The binder covered a largely helical surface of a bacterial isochorismatase-like domain-containing protein, together with a neighbouring loop and the C-terminal tail. It was a 63-residue minibinder with two helices. All structures were computed, and every outcome is a prediction drawn from the modelled interface rather than a measurement.

Target sequence: MNVLIVIDLQEGSFRQGDKYDVNGVMVRINQLSAFIRKQGGQIIFIQHDGEEEDGLLPGSDGWQLHSQLTVTDADLKVRKTQNDGFNKTELDARLQELGATNLVICGWATDFCVDTTVRSAVSRGFNVFIPSDGHTVSNRPHLSAEQVIEHHNWVWAGLIPANNPVVVMPTNELLTHPNLK

Starting binder sequence: SMEEIIMEILEIIFEAIQELQEMKDKGEGDKEEIDEMIKVLKEIRVDLYEFQADVIEDERENE

Here is the predicted structure of the unmutated complex.
């Protein structure tokens, strides 16, 4: 079964216009979710439980999934408090119940929650697929957002796992990938 | 290509909804009219995403 994991696309994190290509990234994530649902796959939205200071206090307006994400009643939600979407969450248990083998992982931030969750999924033996244009980040102190994105796509594609290499490619190529049928 | 045109339309819809939400947050315009426009735009984009998914699924079944 194919599962799309959408990480931390919450209102409070997107009120400032400091993230790279938010419009394009969210449009492509909605395209991915429609595709995965059409095939009988499952969407899991991960929501980070933060504090008032970061705008992600549970139950607040900022904690809510971004209003421009396409969300349906059949979609699942998983809450987390750490960067790694698997750590101290029910994510792995949900994926086992679904018989999930292929994970498409996208969202925000490229170099924190996305990166940690990708590596955790690989370590757990899942087949990992990453839309190279389906994750975003803001500028870092010494790297532009675009450089951060390009670097992480390069790192993930270059991982040499024993059994399950990470597939990194543009969204439009993932939509036709033979192993995501 | 048709795919490129549809993705451009979806990005325009995203921007339009964002601008309408900002108008509503600032108290500009009629809130009920803005909400109705946002609803219509969201329905259109759902249909466009489903159309793309159907086309892709048909292409994959024929290959």
């Amino acid at each position: 079964m194919n599962v799309l994991i959408v990480i931390d696309l919450q209102e409070g994190s997107f009120r400032q216009g400091d993230k790279y290509d938010v419009n394009g990234v969210m449009v492509r994530i909605n395209q991915l979710s429609a595709f995965i649902r059409k095939q009988g796959g499952q969407i899991i939205f991960i929501q980070h439980d933060g504090e008032e200071e970061d705008g992600l206090l549970p139950g607040s307006d900022g904690w809510q999934l971004h209003s421009q994400l396409t969300v349906t009643d059949a979609d699942l939600k998983v809450r987390k408090t750490q960067n790694d979407g698997f750590n101290k969450t029910e994510l792995d248990a949900r994926l086992q119940e679904l018989g999930a083998t292929n994970l498409v992982i996208c969202g925000w931030a490229t170099d924190f929650c996305v990166d940690t969750t990708v590596r955790s999924a690989v370590s757990r033996g899942f087949n990992v697929f990453i839309p190279s244009d389906g994750h975003t980040v803001s500028n870092r102190p010494h790297l532009s957002a675009e450089q951060v994105i390009e670097h992480h796509n390069w790192v993930w594609a270059g991982l040499i796992p024993a059994n399950n290499p990470v597939v990194v490619m543009p969204t439009n190529e993932l939509l036709t990938h033979p192993n995501l049928k | 290509s048709m795919e490129e045109i549809i993705m451009e339309i979806l990005e325009i819809i995203f921007e339009a909804i964002q601008e309408l939400q900002e108008m509503k947050d600032k108290g500009e315009g009629d809130k009920e009219e803005i909400d109705e426009m946002i609803k219509v735009l969201k329905e259109i984009r759902v249909d466009l995403y489903e159309f793309q998914a159907d086309v892709i699924e048909d292409e994959r079944e024929n290959e």

Initially, binder helix 1 laid M7, L10, E11 and F14 around target V27. Helix 2 ran from target S67 and Q68, past F35 and K38, to the tail. Each round was compared with the baseline, the best design up to that point, and all substitutions refer to the binder.

In round 1, A53E ranked lower. The helix 2 alanine had rested against target K38, but the variant could not be placed reliably on the target. Although glutamate can pair with lysine, this site may suit a small side chain better; no new contacts were available to test that inference.

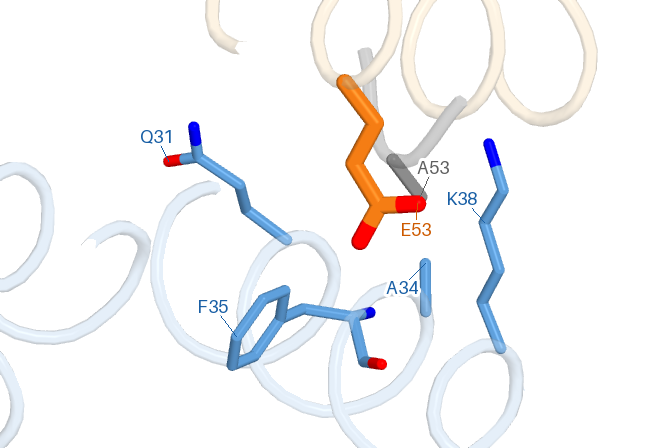
A53E beside target Q31, A34, F35 and K38, with the old side chain gray, the new one orange and target residues blue. The close-ups each come from a single predicted structure, whose polar contacts are dashed; the text goes by what most predictions agree on, which may be fewer bonds.

Round 2 tested E3L, and predicted affinity was essentially unchanged. Near the start of helix 1, the glutamate had only grazed target Q31 and N172. Leucine also brushed target L175 and T176, probably too lightly for its hydrophobicity to matter. It was not retained.

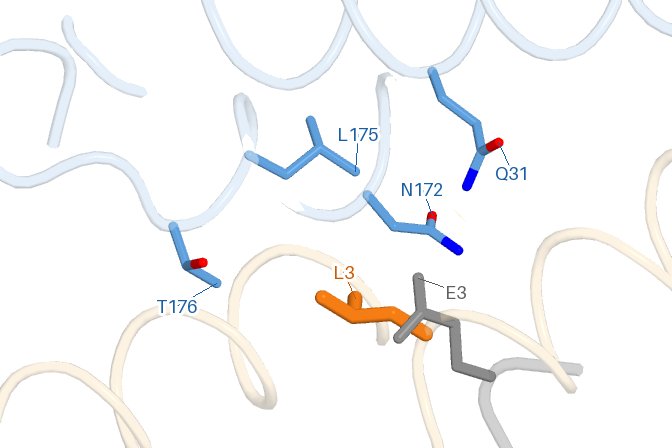
E3L with target Q31, N172, L175 and T176.

With R45T in round 3, predicted affinity increased. The helix 2 arginine had lain against target Q68 and hydrogen-bonded to it, whereas threonine made no lasting contact. Elsewhere, binder A53 settled against target A34 and binder E57 hydrogen-bonded to target Q39, while binder Y49 lost its bond to the target V27 backbone. Removing the long side chain may have let the helices seat more favourably. R45T entered the baseline.

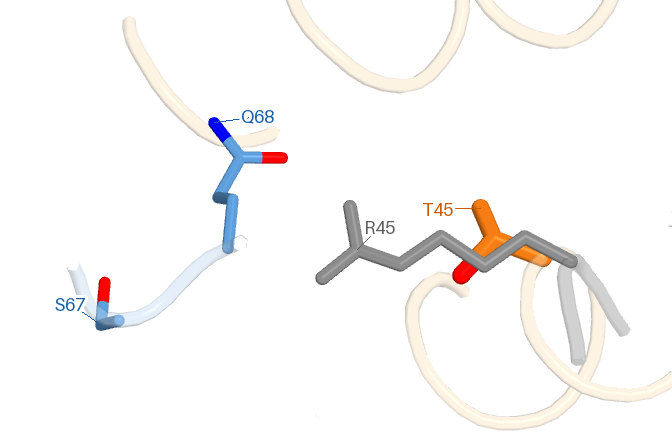
R45T with target S67 and Q68.

The round 4 variant, E15A+A53L+R60K, ranked lower. Binder position 15 remained marginal to target N23, and L53 added contact with target F35. Near the end of helix 2, R60 had hydrogen-bonded to the backbone of target L175 and H177. Lysine lost those bonds and sat near the like charge of target K181. It may be a poor replacement for arginine's branched hydrogen-bond donor, but its effect was not isolated.

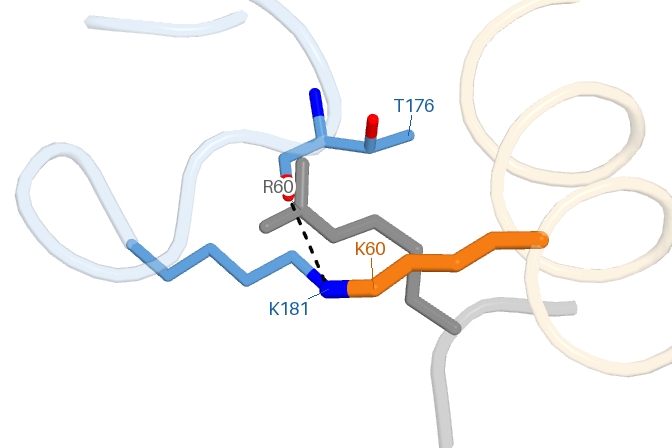
R60K with target T176 and K181, the old binder laid onto the new pose.

Round 5 combined L10I+Q52L, and predicted affinity decreased sharply. Binder L10 had rested on target V27, and Q52 in helix 2 had skimmed target Q31. No dependable binding arrangement emerged. Isoleucine branches closer to the backbone and might fit less well against the valine, though this round could not separate the substitutions.

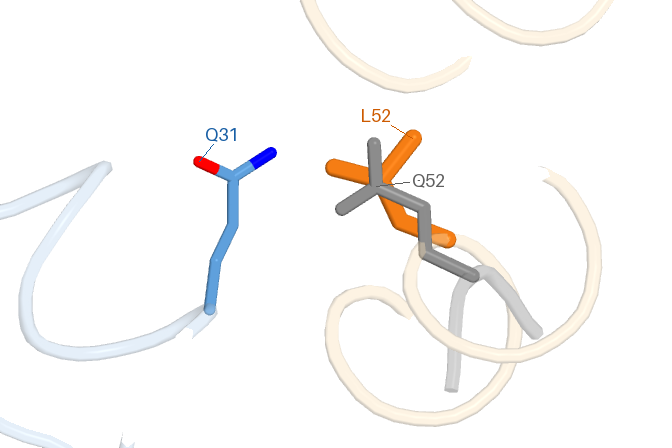
Q52L with target Q31.

E11N+F14Q+R60L, in round 6, ranked far lower, and its placement was uncertain. Binder E11 had contacted target G24 and V27, close to the like-charged D21. Binder F14 had nestled among target N23, M26, V27, H66 and Q68. The variant removed both this ring and the arginine that bonded to the tail, plausibly weakening both ends of the site.

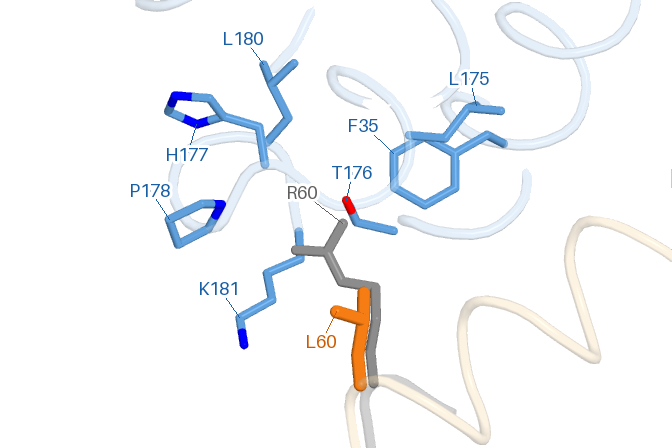
R60L with target F35, L175, T176, H177, P178, L180 and K181.

In round 7, L10D+F14D+R60G caused a large decrease in predicted affinity and left no credible model of the complex. Aspartates replaced the hydrophobic residues over target V27, where burying charge would probably be costly. Glycine offered no side chain to reach the tail and generally destabilizes helices. Any of these could have contributed.

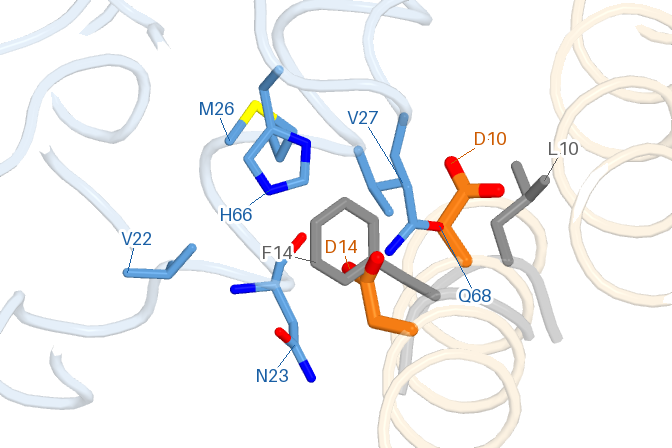
F14D+L10D with target V22, N23, M26, V27, H66 and Q68, the variant laid onto the earlier design's pose.

Round 8 tested F14Q alone, which ranked far lower. The phenylalanine had spanned target M26, V27 and the loop at H66 and Q68, and with glutamine the binder had no well-defined position. This suggested that the baseline's arrangement relied on a broad nonpolar side chain here.

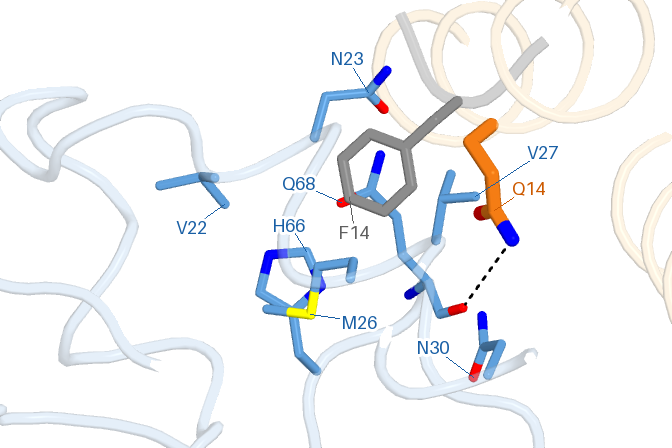
F14Q with target V22, N23, M26, V27, N30, H66 and Q68.

For L10I+F14S+E15D in round 9, predicted affinity decreased steeply, and the complex could not be modelled with confidence. Serine is too small to cover the patch the ring had occupied, a likely liability. The changes at binder L10, over target V27, and binder E15, at the fringe of target N23, could not be judged separately.

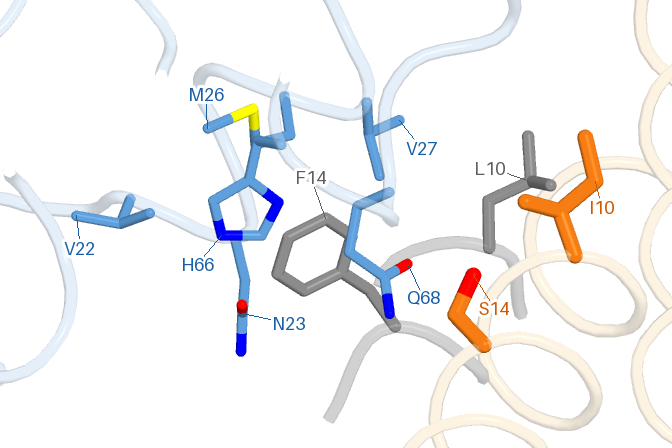
F14S+L10I with target V22, N23, M26, V27, H66 and Q68.

Round 10 paired A16M+Q52L, and the design ranked higher. Position 16 in helix 1 stayed clear of the target, and L52, like the glutamine, only skimmed target Q31. The contacts did not explain the gain, although better packing within the binder was possible. Both substitutions were carried forward. That Q52L was tolerated here pointed to L10I as the likelier problem in round 5.

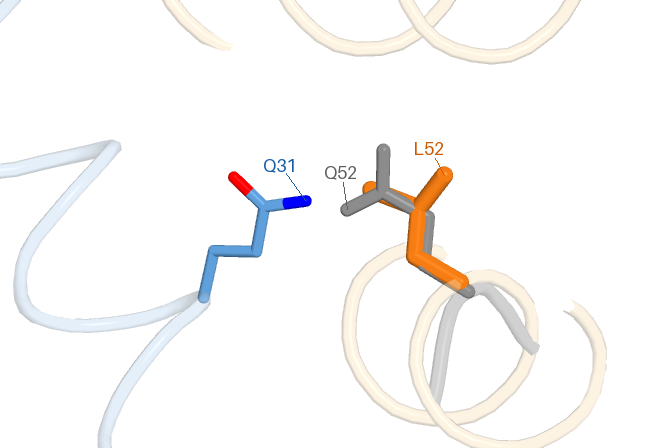
Q52L with target Q31.

In round 11, F14Q+T45R+E50D left predicted affinity about level. The binder shifted on the target. Its Q14 kept only the contact with target Q68, L10 left target V27, and M7 left target R28 and Q31. Meanwhile, binder R45 hydrogen-bonded to the backbone of target S67 and L69, binder V46 and Y49 met target T70, and binder D50 grazed target A34 and K38. The new loop contacts may have offset the loss of the ring in this different arrangement. The baseline was kept.

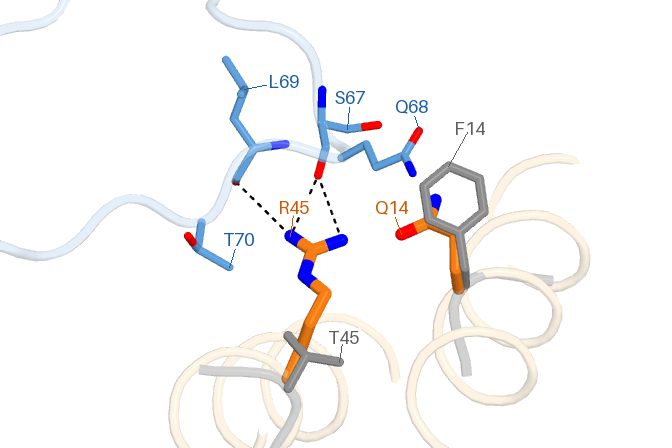
F14Q+T45R with target S67, Q68, L69 and T70, the old binder laid onto the new pose.

Round 12 introduced D35E+E50D+E57I, and predicted affinity increased. Binder position 35 remained away from the target. D50 formed a salt bridge with target K38, which E50 had not steadily reached. Binder E57 had been paired with that lysine, and isoleucine instead lay against target K38 and Q39. Binder A53 also gained contact with target F35 as R60 lost it. Relocating the charge pair while covering the lysine's aliphatic stem may have helped, but no substitution was tested singly. All three joined the baseline.

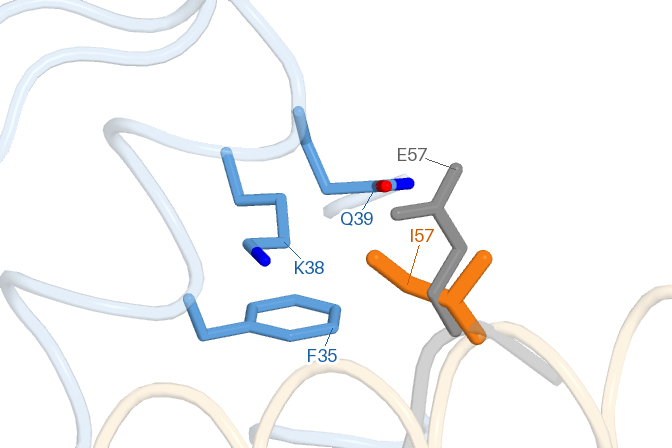
E57I with target F35, K38 and Q39.

E63Q, in round 13, ranked about the same. Neither side chain at the binder's C terminus engaged the target, so removing the charge apparently mattered little. It was not adopted.

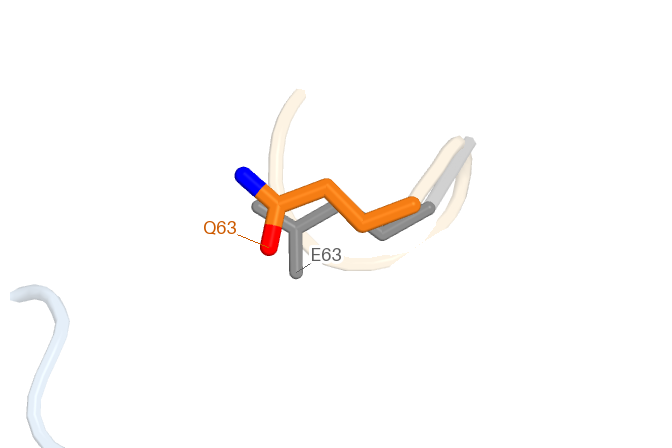
E63Q, with no target residue close enough to be drawn.

With T45R+E59R+R60L in round 14, predicted affinity decreased greatly. Binder R45 hydrogen-bonded along target S67 to T70, while position 59 stayed out of contact. Binder L60 still touched target T176 but could not make the arginine's backbone bonds. Binder M7 and L10 also lost target R28 and V27, respectively. The loop contacts evidently did not compensate for the losses elsewhere.

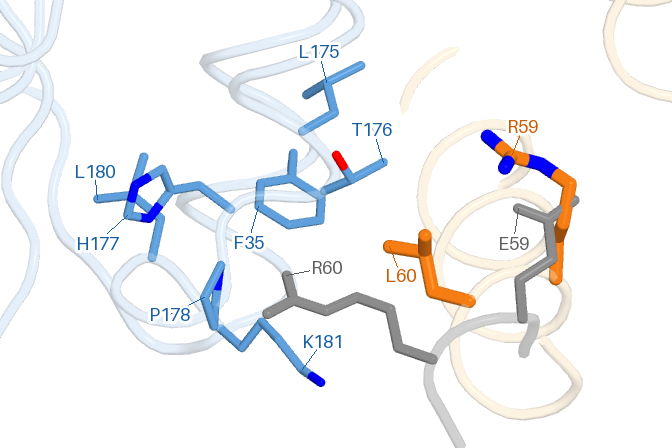
R60L+E59R with target F35, L175, T176, H177, P178, L180 and K181.

Round 15 tested K42R, which ranked lower. The helix 2 lysine had hydrogen-bonded to the backbone of target S67. Arginine kept that bond, added bonding to the serine side chain and lay against it. These added contacts did not account for the decline, and lysine was retained.

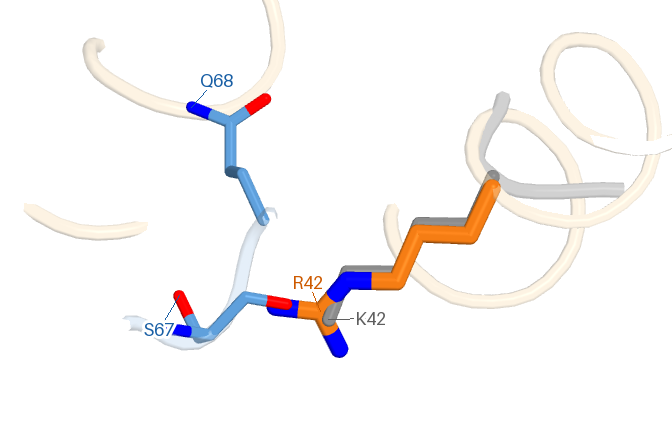
K42R with target S67 and Q68.

In round 16, T45R alone produced a large decrease in predicted affinity. Where threonine had made no lasting contact, arginine hydrogen-bonded to the backbone of target S67, Q68 and L69. However, binder L10 lost target V27 and binder E11 lost target G24. As in rounds 11 and 14, arginine seemed to engage the loop at the expense of helix 1 packing.

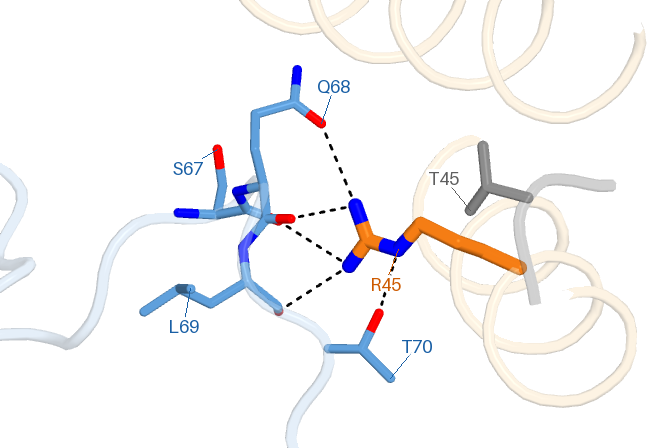
T45R with target S67, Q68, L69 and T70.

The best design overall came from round 12 and carried A16M+D35E+R45T+E50D+Q52L+E57I. It ranked far higher than the starting binder, and its interface was predicted with confidence.

Final binder sequence: SMEEIIMEILEIIFEMIQELQEMKDKGEGDKEEIEEMIKVLKEITVDLYDFLADVIIDERENE

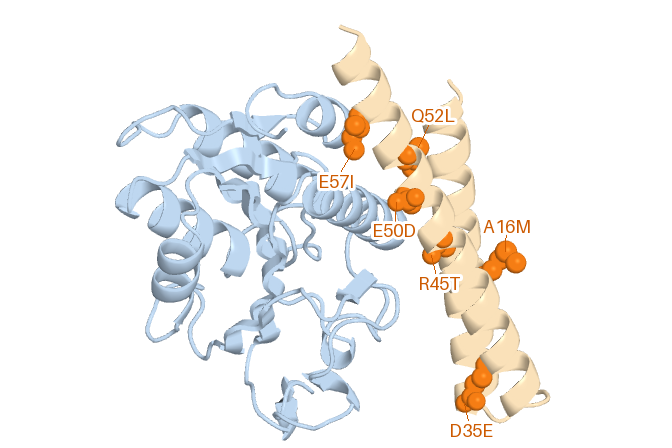
The final complex, with the target pale blue, the binder pale orange and side chains that differ from the start as orange spheres.

For this target, the predictions favoured nonpolar cover of target V27 by binder M7, L10 and especially F14, whose ring also reached target M26, H66 and Q68. Polar replacements at position 14 ranked far lower except in one shifted arrangement, and no variant replacing L10 fared well. Beside the target's S67 loop, lysine was preferred to arginine at binder position 42, and a short threonine to arginine at 45, despite arginine's extra hydrogen bonds.

Further along helix 2, the favoured design placed binder Y49 against target V27, N30 and Q31, and binder L52 against target Q31. A small A53 and a hydrophobic I56 met target F35, and glutamate at 53 was disfavoured. Acidic D50 and D54, with nonpolar I57, surrounded target K38. Binder R60 held the tail backbone, and every variant lacking it ranked lower, although all carried other substitutions. Overall, the predictions favoured preserving these contacts and avoiding long side chains that gained loop hydrogen bonds while loosening the packing over target V27.